# Substitutions in a minibinder for a DUF1918 protein

The target is a DUF1918 domain-containing protein from Actinomycetes, possibly just one domain of it. Its site combines a strand surface with neighboring loops.

Target sequence: MQARVGDRIVIRSQHLGQAVRDAEVLEVNHPDGSPPYVVRWSDTGHEALFFPGADAYIDHPEQRTPPAGK

Starting binder, 76 residues: SNENEEALFKSLDARTILKSIRKLKRMVRKDPKQDYSKEARQLRKMINRVDASKAAKRKLRKELRELEKLIKEAQS

Computed backbone of the complex, before any changes:
């Protein structure tokens, strides 16, 4: 996983297939964007040191923009 | 000093682990009511796997033990 400051990380339950939490990436200490990251959890507002597991995804909102008309 | 630490920690992975430990120490002091024990365990796993000198790993483990003590004191 490679993240940038400002990215959103989403945690999904593998059993439920639903988003459990999300966080904004505040710091990326590794120069190549590798974990761990400093994040802020959207539900609590707390900063945490986050180690992504298999259930974590990066949401790149600007890169996710659908093609023209979508 | 930072210069001596940079010479000891030429591996980017080892330097990242050190920075992460020190950031977490600051988080524990700023917000002591959160549970940081899982993060400390993950850092321990990273130290065990990192490709770094024995001296660098010894320093990382010392920093981690200081973090673990701080976590314990914050939650007692």
């Amino acid at each position: 996983m490679q993240a940038r400051v400002g990215d959103r990380i989403v945690i999904r339950s593998q059993h439920l297939g639903q988003a459990v939490r999300d966080a904004e990436v505040l710091e990326v200490n590794h120069p190549d964007g590798s974990p761990p990251y400093v994040v802020r959890w959207s539900d609590t507002g707390h900063e945490a040191l986050f180690f992504p597991g298999a259930d974590a995804y990066i949401d790149h909102p600007e890169q996710r923009t659908p093609p023209a008309g979508k | 000093s930072n210069e001596n630490e940079e010479a000891l920690f030429k591996s980017l992975d080892a330097r990242t682990i050190l920075k992460s430990i020190r950031k977490l120490k600051r988080m524990v002091r700023k917000d002591p009511k959160q549970d940081y024990s899982k993060e400390a365990r993950q850092l321990r796993k990273m130290i065990n796997r990192v490709d770094a000198s024995k001296a660098a790993k010894r320093k990382l483990r010392k920093e981690l033990r200081e973090l673990e003590k701080l976590i314990k004191e914050a939650q007692s």

The binder's first helix lies across target Glu27, His30, Val38, Ala48 and Leu49. A connecting loop reaches target His46, and the second helix covers target Pro36, Leu49 and Phe51.

All structures and binding effects here are computed, not measured. Each candidate substitutes residues in the baseline, the best binder so far, and is compared with it.

## Serine 20 to lysine, leucine 24 to tryptophan

Binder Ser20 and Leu24 both rest against target Leu49. Does this pair of substitutions enhance binding?

Prediction: No, binding is diminished. The candidate has no reliable placement on the target. Both side chains grow and may crowd Leu49, though neither can be blamed individually.

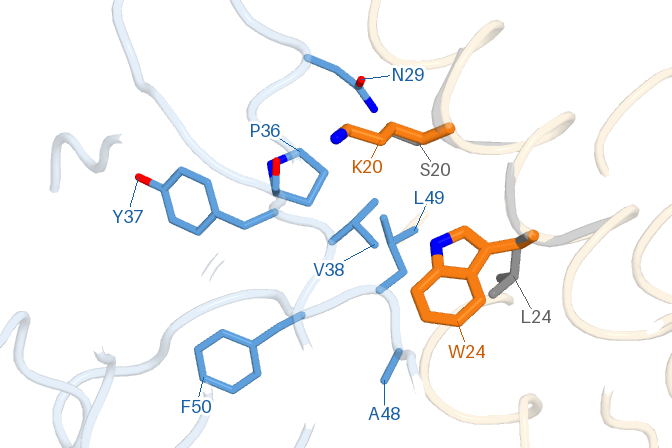
Serine 20 to lysine and leucine 24 to tryptophan, overlaid on the baseline pose near target Val38 and Leu49, with old side chains gray, new ones orange and target residues blue. Each close-up shows one of several predicted models, with close polar atoms joined by dashes; the text goes by what most predictions agree on, which may be fewer bonds.

## Lysine 23 to valine

Binder Lys23 forms a salt bridge with target Glu27 and touches Val38. Is valine positive, negative or null for affinity?

Prediction: Positive, most likely. Val23 gives up the salt bridge but keeps the Val38 contact. A compact nonpolar side chain probably suits that hydrophobic spot better than a flexible, charged one. This candidate becomes the baseline.

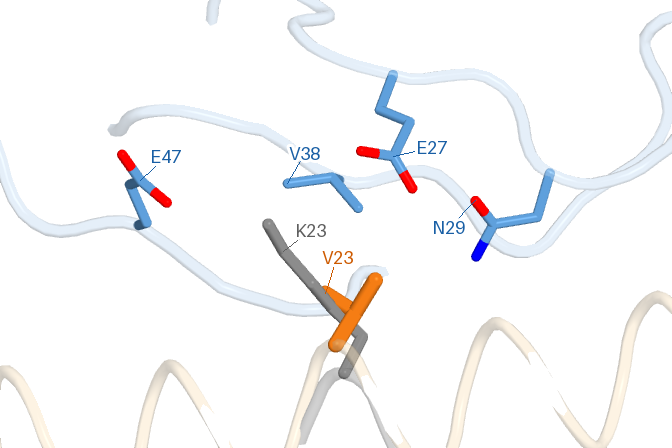
Lysine 23 to valine, with target Glu27 and Val38.

## Glutamate 39 to lysine

Binder Glu39, in the second helix, lies against target Leu49 and Phe51. How does lysine affect the thermodynamic favorability of binding?

Prediction: It goes down sharply. No dependable pose emerges. Reversing the charge may upset the local electrostatics, although Glu39 has no salt bridge to the target to lose.

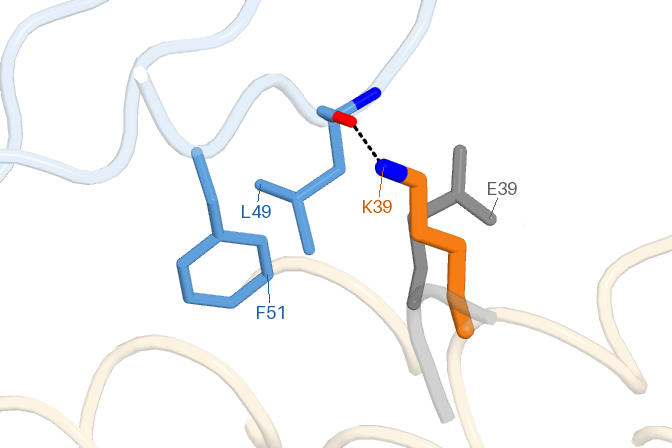
Glutamate 39 to lysine, with target Leu49 and Phe51.

## Serine 20 to threonine

In this baseline, binder Ser20 hydrogen-bonds to target Asn29 and touches Leu49. Is binding enhanced by threonine?

Prediction: No, it is diminished, and the docking becomes uncertain. Threonine keeps the hydroxyl but adds a methyl group, so space here is probably tight.

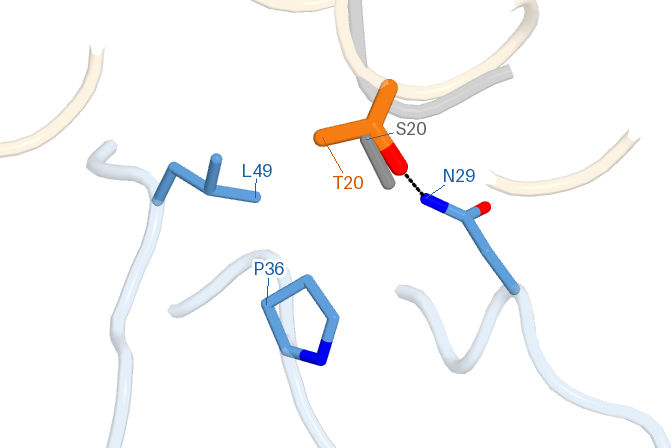
Serine 20 to threonine, with target Asn29, Pro36 and Leu49.

## Aspartate 13 to threonine, aspartate 31 to leucine

Binder Asp13 hydrogen-bonds to target His30, while Asp31, in the loop, only grazes target His46. How does this pair rate for affinity?

Prediction: Null, most likely. Thr13 has no steady partner, and Leu31 meets target Glu47. The binder shifts, gaining polar links to target Glu27, Asn29 and Glu47 while losing some packing on Leu49 and Phe51. These changes may cancel, and the baseline stays.

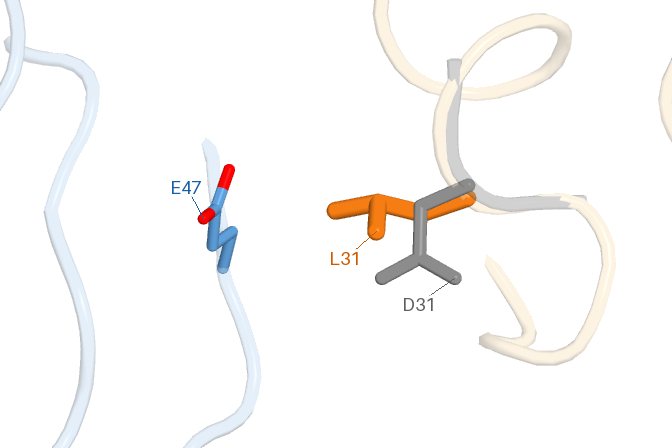
Aspartate 31 to leucine near target Glu47, with the baseline overlaid on the new pose.

## Methionine 27 to lysine, glutamate 39 to glutamine

Binder Met27 covers target Val38, Glu47 and Ala48, and Glu39 touches target Leu49 and Phe51. What happens to the favorability of binding?

Prediction: It falls steeply, with no trustworthy pose. Lysine brings charge to a partly nonpolar patch, and glutamine removes the charge at 39. Either could be responsible.

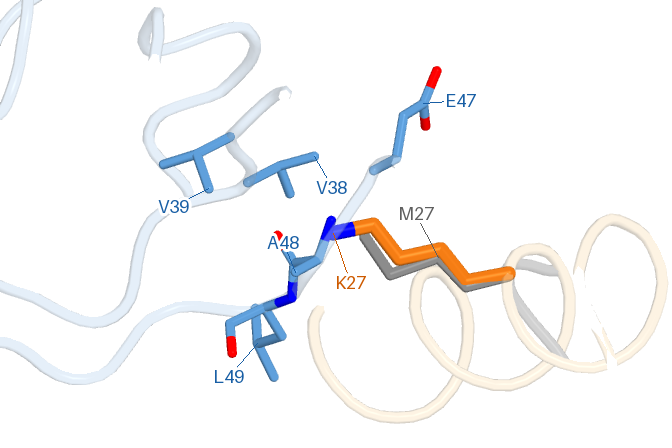
Methionine 27 to lysine, overlaid on the baseline pose near target Val38, Glu47 and Ala48.

## Glutamate 39 to tyrosine

Binder Glu39's neighbors, target Leu49 and Phe51, are both hydrophobic. Does an aromatic ring enhance binding?

Prediction: No, binding is greatly diminished. The candidate cannot be placed with confidence. The ring may be too bulky, or the missing carboxylate may matter more than any added packing.

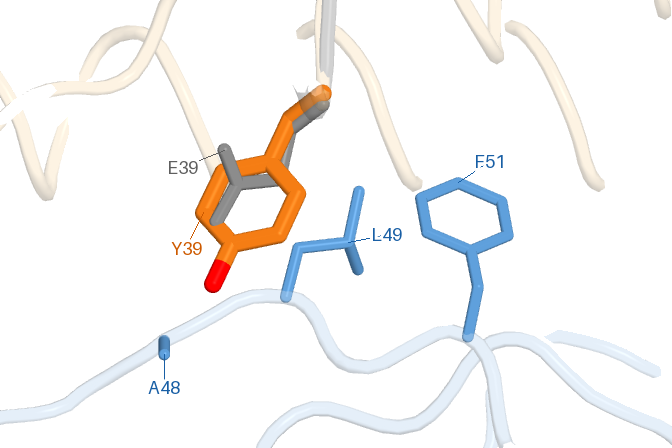
Glutamate 39 to tyrosine, overlaid on the baseline pose near target Leu49 and Phe51.

## Lysine 19 to alanine

Binder Lys19 leans on target Asn29. Is alanine positive, negative or null for affinity?

Prediction: Negative, most likely. Ala19 makes no lasting contact, and the binder moves. Its Thr16 reaches target Pro36 and its Arg26 pairs with target Glu27, but its Leu43 leaves target Leu49 and Phe51, as Glu39 leaves Phe51. That lost hydrophobic packing may explain the decline.

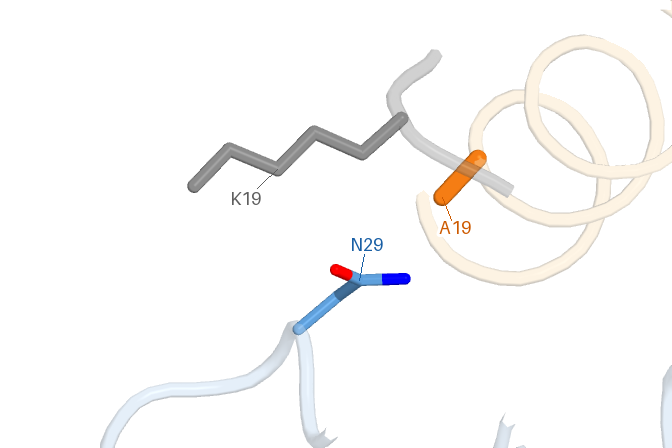
Lysine 19 to alanine, with target Asn29.

## Glutamate 39 to valine

Valine is shorter than binder Glu39, which reaches target Leu49 and Phe51. How is the favorability of binding affected?

Prediction: It goes down, though less than with lysine or tyrosine. The pose is again unreliable. Since a small side chain also loses ground, bulk alone is unlikely to be the problem.

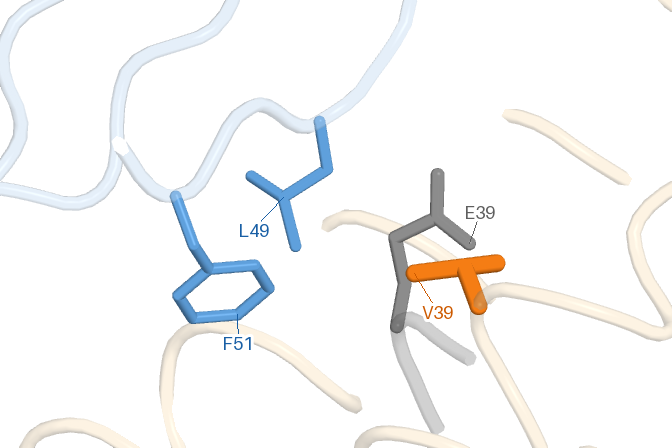
Glutamate 39 to valine, with target Leu49 and Phe51.

## Glutamate 39 to methionine

Methionine offers a flexible, nonpolar chain where binder Glu39 meets target Leu49 and Phe51. Is binding enhanced?

Prediction: No, it is much diminished, and no convincing pose is found. Every replacement so far removes the negative charge, which suggests the carboxylate matters. The packing contacts do not show why.

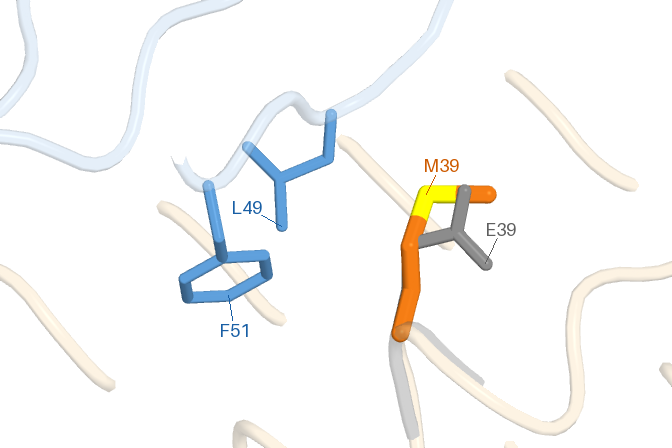
Glutamate 39 to methionine, overlaid on the baseline pose near target Leu49 and Phe51.

## Glutamine 34 to proline

Binder Gln34, in the loop, hydrogen-bonds to target His46 and rests against it. How does proline rate for affinity?

Prediction: Negative, most likely. Pro34 has no stable target contact, and a new salt bridge from binder Lys19 to target Glu27 does not compensate. Proline lacks a polar side chain and may also constrain the loop unfavorably.

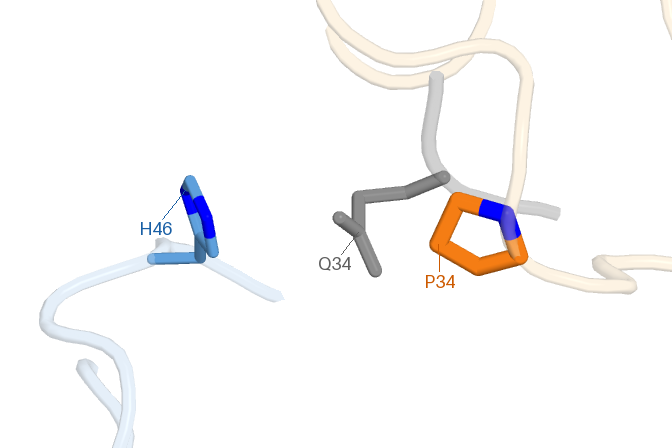
Glutamine 34 to proline, with target His46.

## Lysine 19 to glutamate

This substitution reverses the charge where binder Lys19 touches target Asn29. What happens to the favorability of binding?

Prediction: It is essentially unaffected, so the baseline stands. Glu19 has no steady partner. The binder gains contacts with target Glu27, Pro36 and the Glu47 backbone, and loses others with His30, Leu49 and Phe51. Unlike in the alanine candidate, binder Leu43 keeps its packing, which may matter more than touching Asn29.

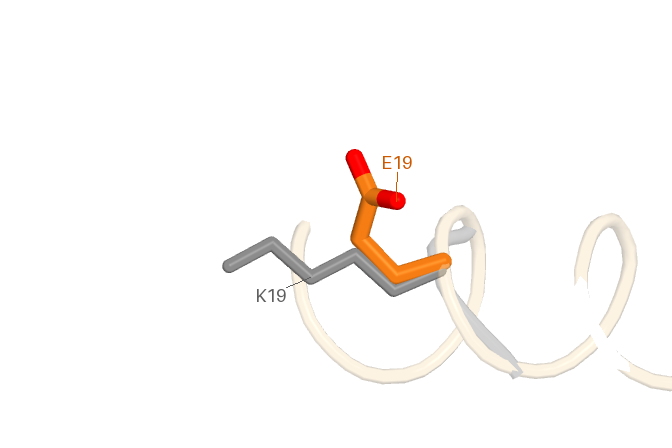
Lysine 19 to glutamate, with the baseline overlaid on the new pose and no target residue close enough to draw.

## Threonine 16 to serine, serine 20 to glutamine

Binder Thr16 sits against target Asn29 and His30, while Ser20 bonds to Asn29 and touches Leu49. Does this pair enhance binding?

Prediction: No, binding is diminished. Ser16 hydrogen-bonds to target His30, and Gln20 reaches target Pro36 and Phe51. The pose shifts, and despite other new contacts, binder Asp13 loses His30 and binder Leu43 loses Leu49. This fits a lack of room at 20, although the substitutions cannot be separated.

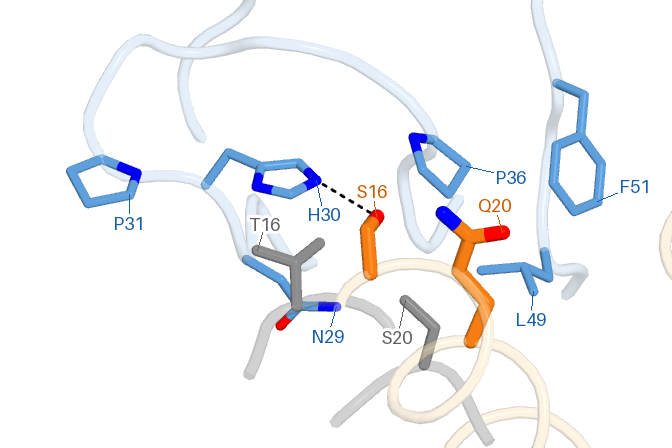
Threonine 16 to serine and serine 20 to glutamine, with target His30, Pro36, Leu49 and Phe51.

## Glutamine 34 to asparagine

Asparagine shortens the side chain with which binder Gln34 bonds to target His46. Is it positive, negative or null for affinity?

Prediction: Null, most likely, and Gln34 stays. Asn34 only brushes target His46 and Glu47, while binder Tyr36 gains a hydrogen bond to the Glu47 backbone. The His46 bond thus seems replaceable, so proline's cost may lie in loop shape.

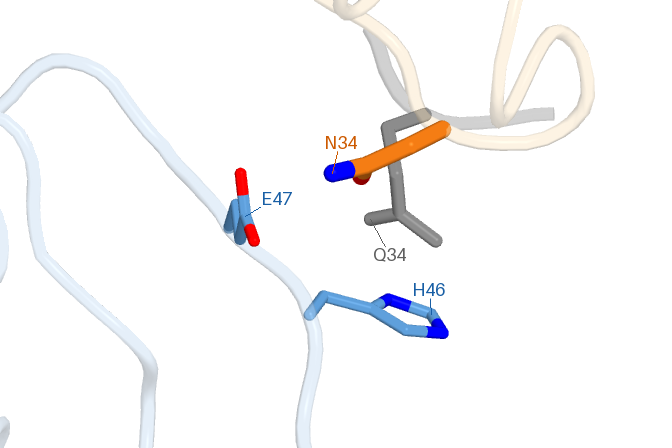
Glutamine 34 to asparagine, with target His46 and Glu47.

## Methionine 27 to leucine, methionine 46 to serine

Binder Met27 contacts target Val38, Glu47 and Ala48, and binder Met46 contacts target Pro36 and Phe51. How is the favorability of binding affected?

Prediction: It goes up. Leu27 keeps Glu47 and Ala48, while Ser46 scarcely reaches Phe51. Binder Tyr36 bonds to the target Glu47 backbone, and binder Glu39 leaves Phe51. Shorter side chains may let the binder settle better, but neither earns the credit alone. Both enter the baseline.

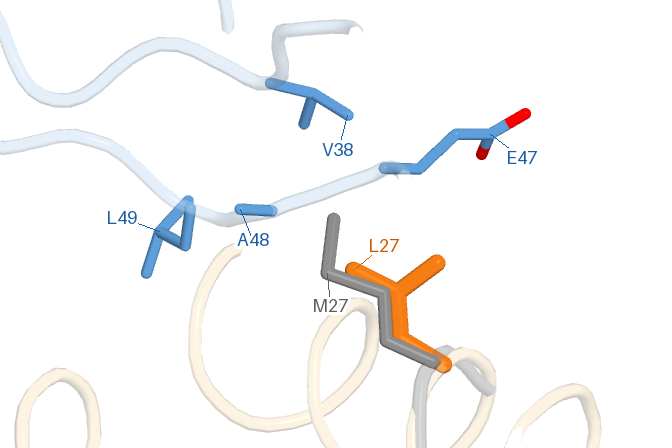
Methionine 27 to leucine, with target Val38, Glu47 and Ala48.

## Leucine 12 to proline

Binder Leu12, early in the first helix, has no consistent contact with the target. Does proline enhance binding?

Prediction: Yes, greatly. Pro12 packs against target Pro31, although binder Ser20 loses its hydrogen bond to target Asn29. Proline often disrupts helices, but here its rigid ring probably fits the target loop and may steady this end of the interface. It is carried forward.

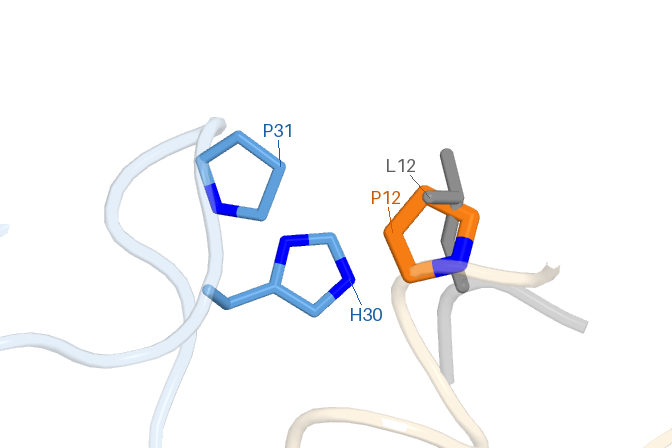
Leucine 12 to proline, with target His30 and Pro31.

## Glutamate 39 to lysine in the updated baseline

Binder Glu39 now touches only target Leu49. How does lysine rate for affinity in this setting?

Prediction: Strongly negative, most likely. Once more the binder has no dependable placement. The preference for glutamate persists without the Phe51 contact, which again points to charge as a possible cause.

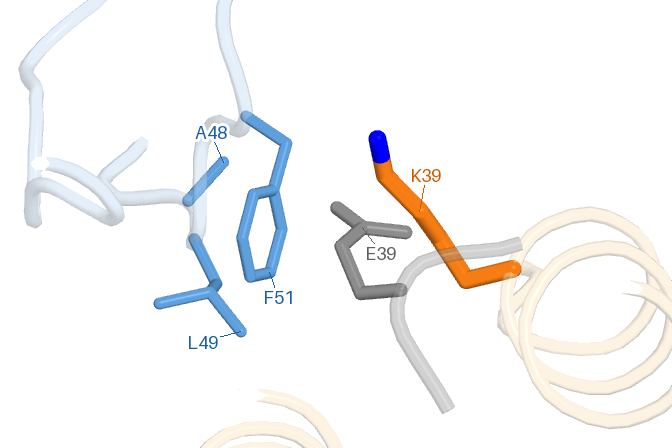
Glutamate 39 to lysine, with target Ala48, Leu49 and Phe51.

## The resulting design

The best design carries leucine 12 to proline, lysine 23 to valine, methionine 27 to leucine and methionine 46 to serine. It is predicted to bind far better than the starting design, with a confidently modelled interface.

Final sequence: SNENEEALFKSPDARTILKSIRVLKRLVRKDPKQDYSKEARQLRKSINRVDASKAAKRKLRKELRELEKLIKEAQS

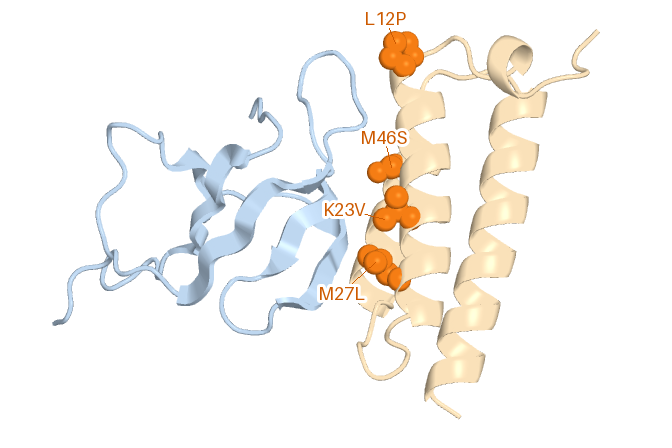
The whole final complex, with the target pale blue, the binder pale orange and the substituted side chains as orange spheres.

## What does this target want from a binder?

The predictions favor compact nonpolar side chains along the strands: binder Val23 on target Val38, Leu27 on target Glu47 and Ala48, and Leu24 and Leu43 on target Leu49. Binder Leu43 and Gln42 cover target Phe51. Leu27 and the small Ser46 are supported only as a pair.

At the target's loop, they favor binder Pro12 against Pro31, the largest predicted gain. Binder Asp13, Thr16 and Lys19 supply polar side chains beside target His30 and Asn29, though glutamate is tolerated at 19. In the binder's loop, Tyr36 bonds to the target Glu47 backbone, and position 34 accepts either amide near target His46.

The predictions also favor keeping a small serine at binder position 20 and, above all, glutamate at 39, despite its hydrophobic neighbor, target Leu49. They weigh against enlarging 20, replacing Glu39 with a neutral or positive residue, and placing alanine at 19 or proline at 34. Extra polar contacts bring no predicted gain when the binder shifts and gives up packing on target Leu49 and Phe51.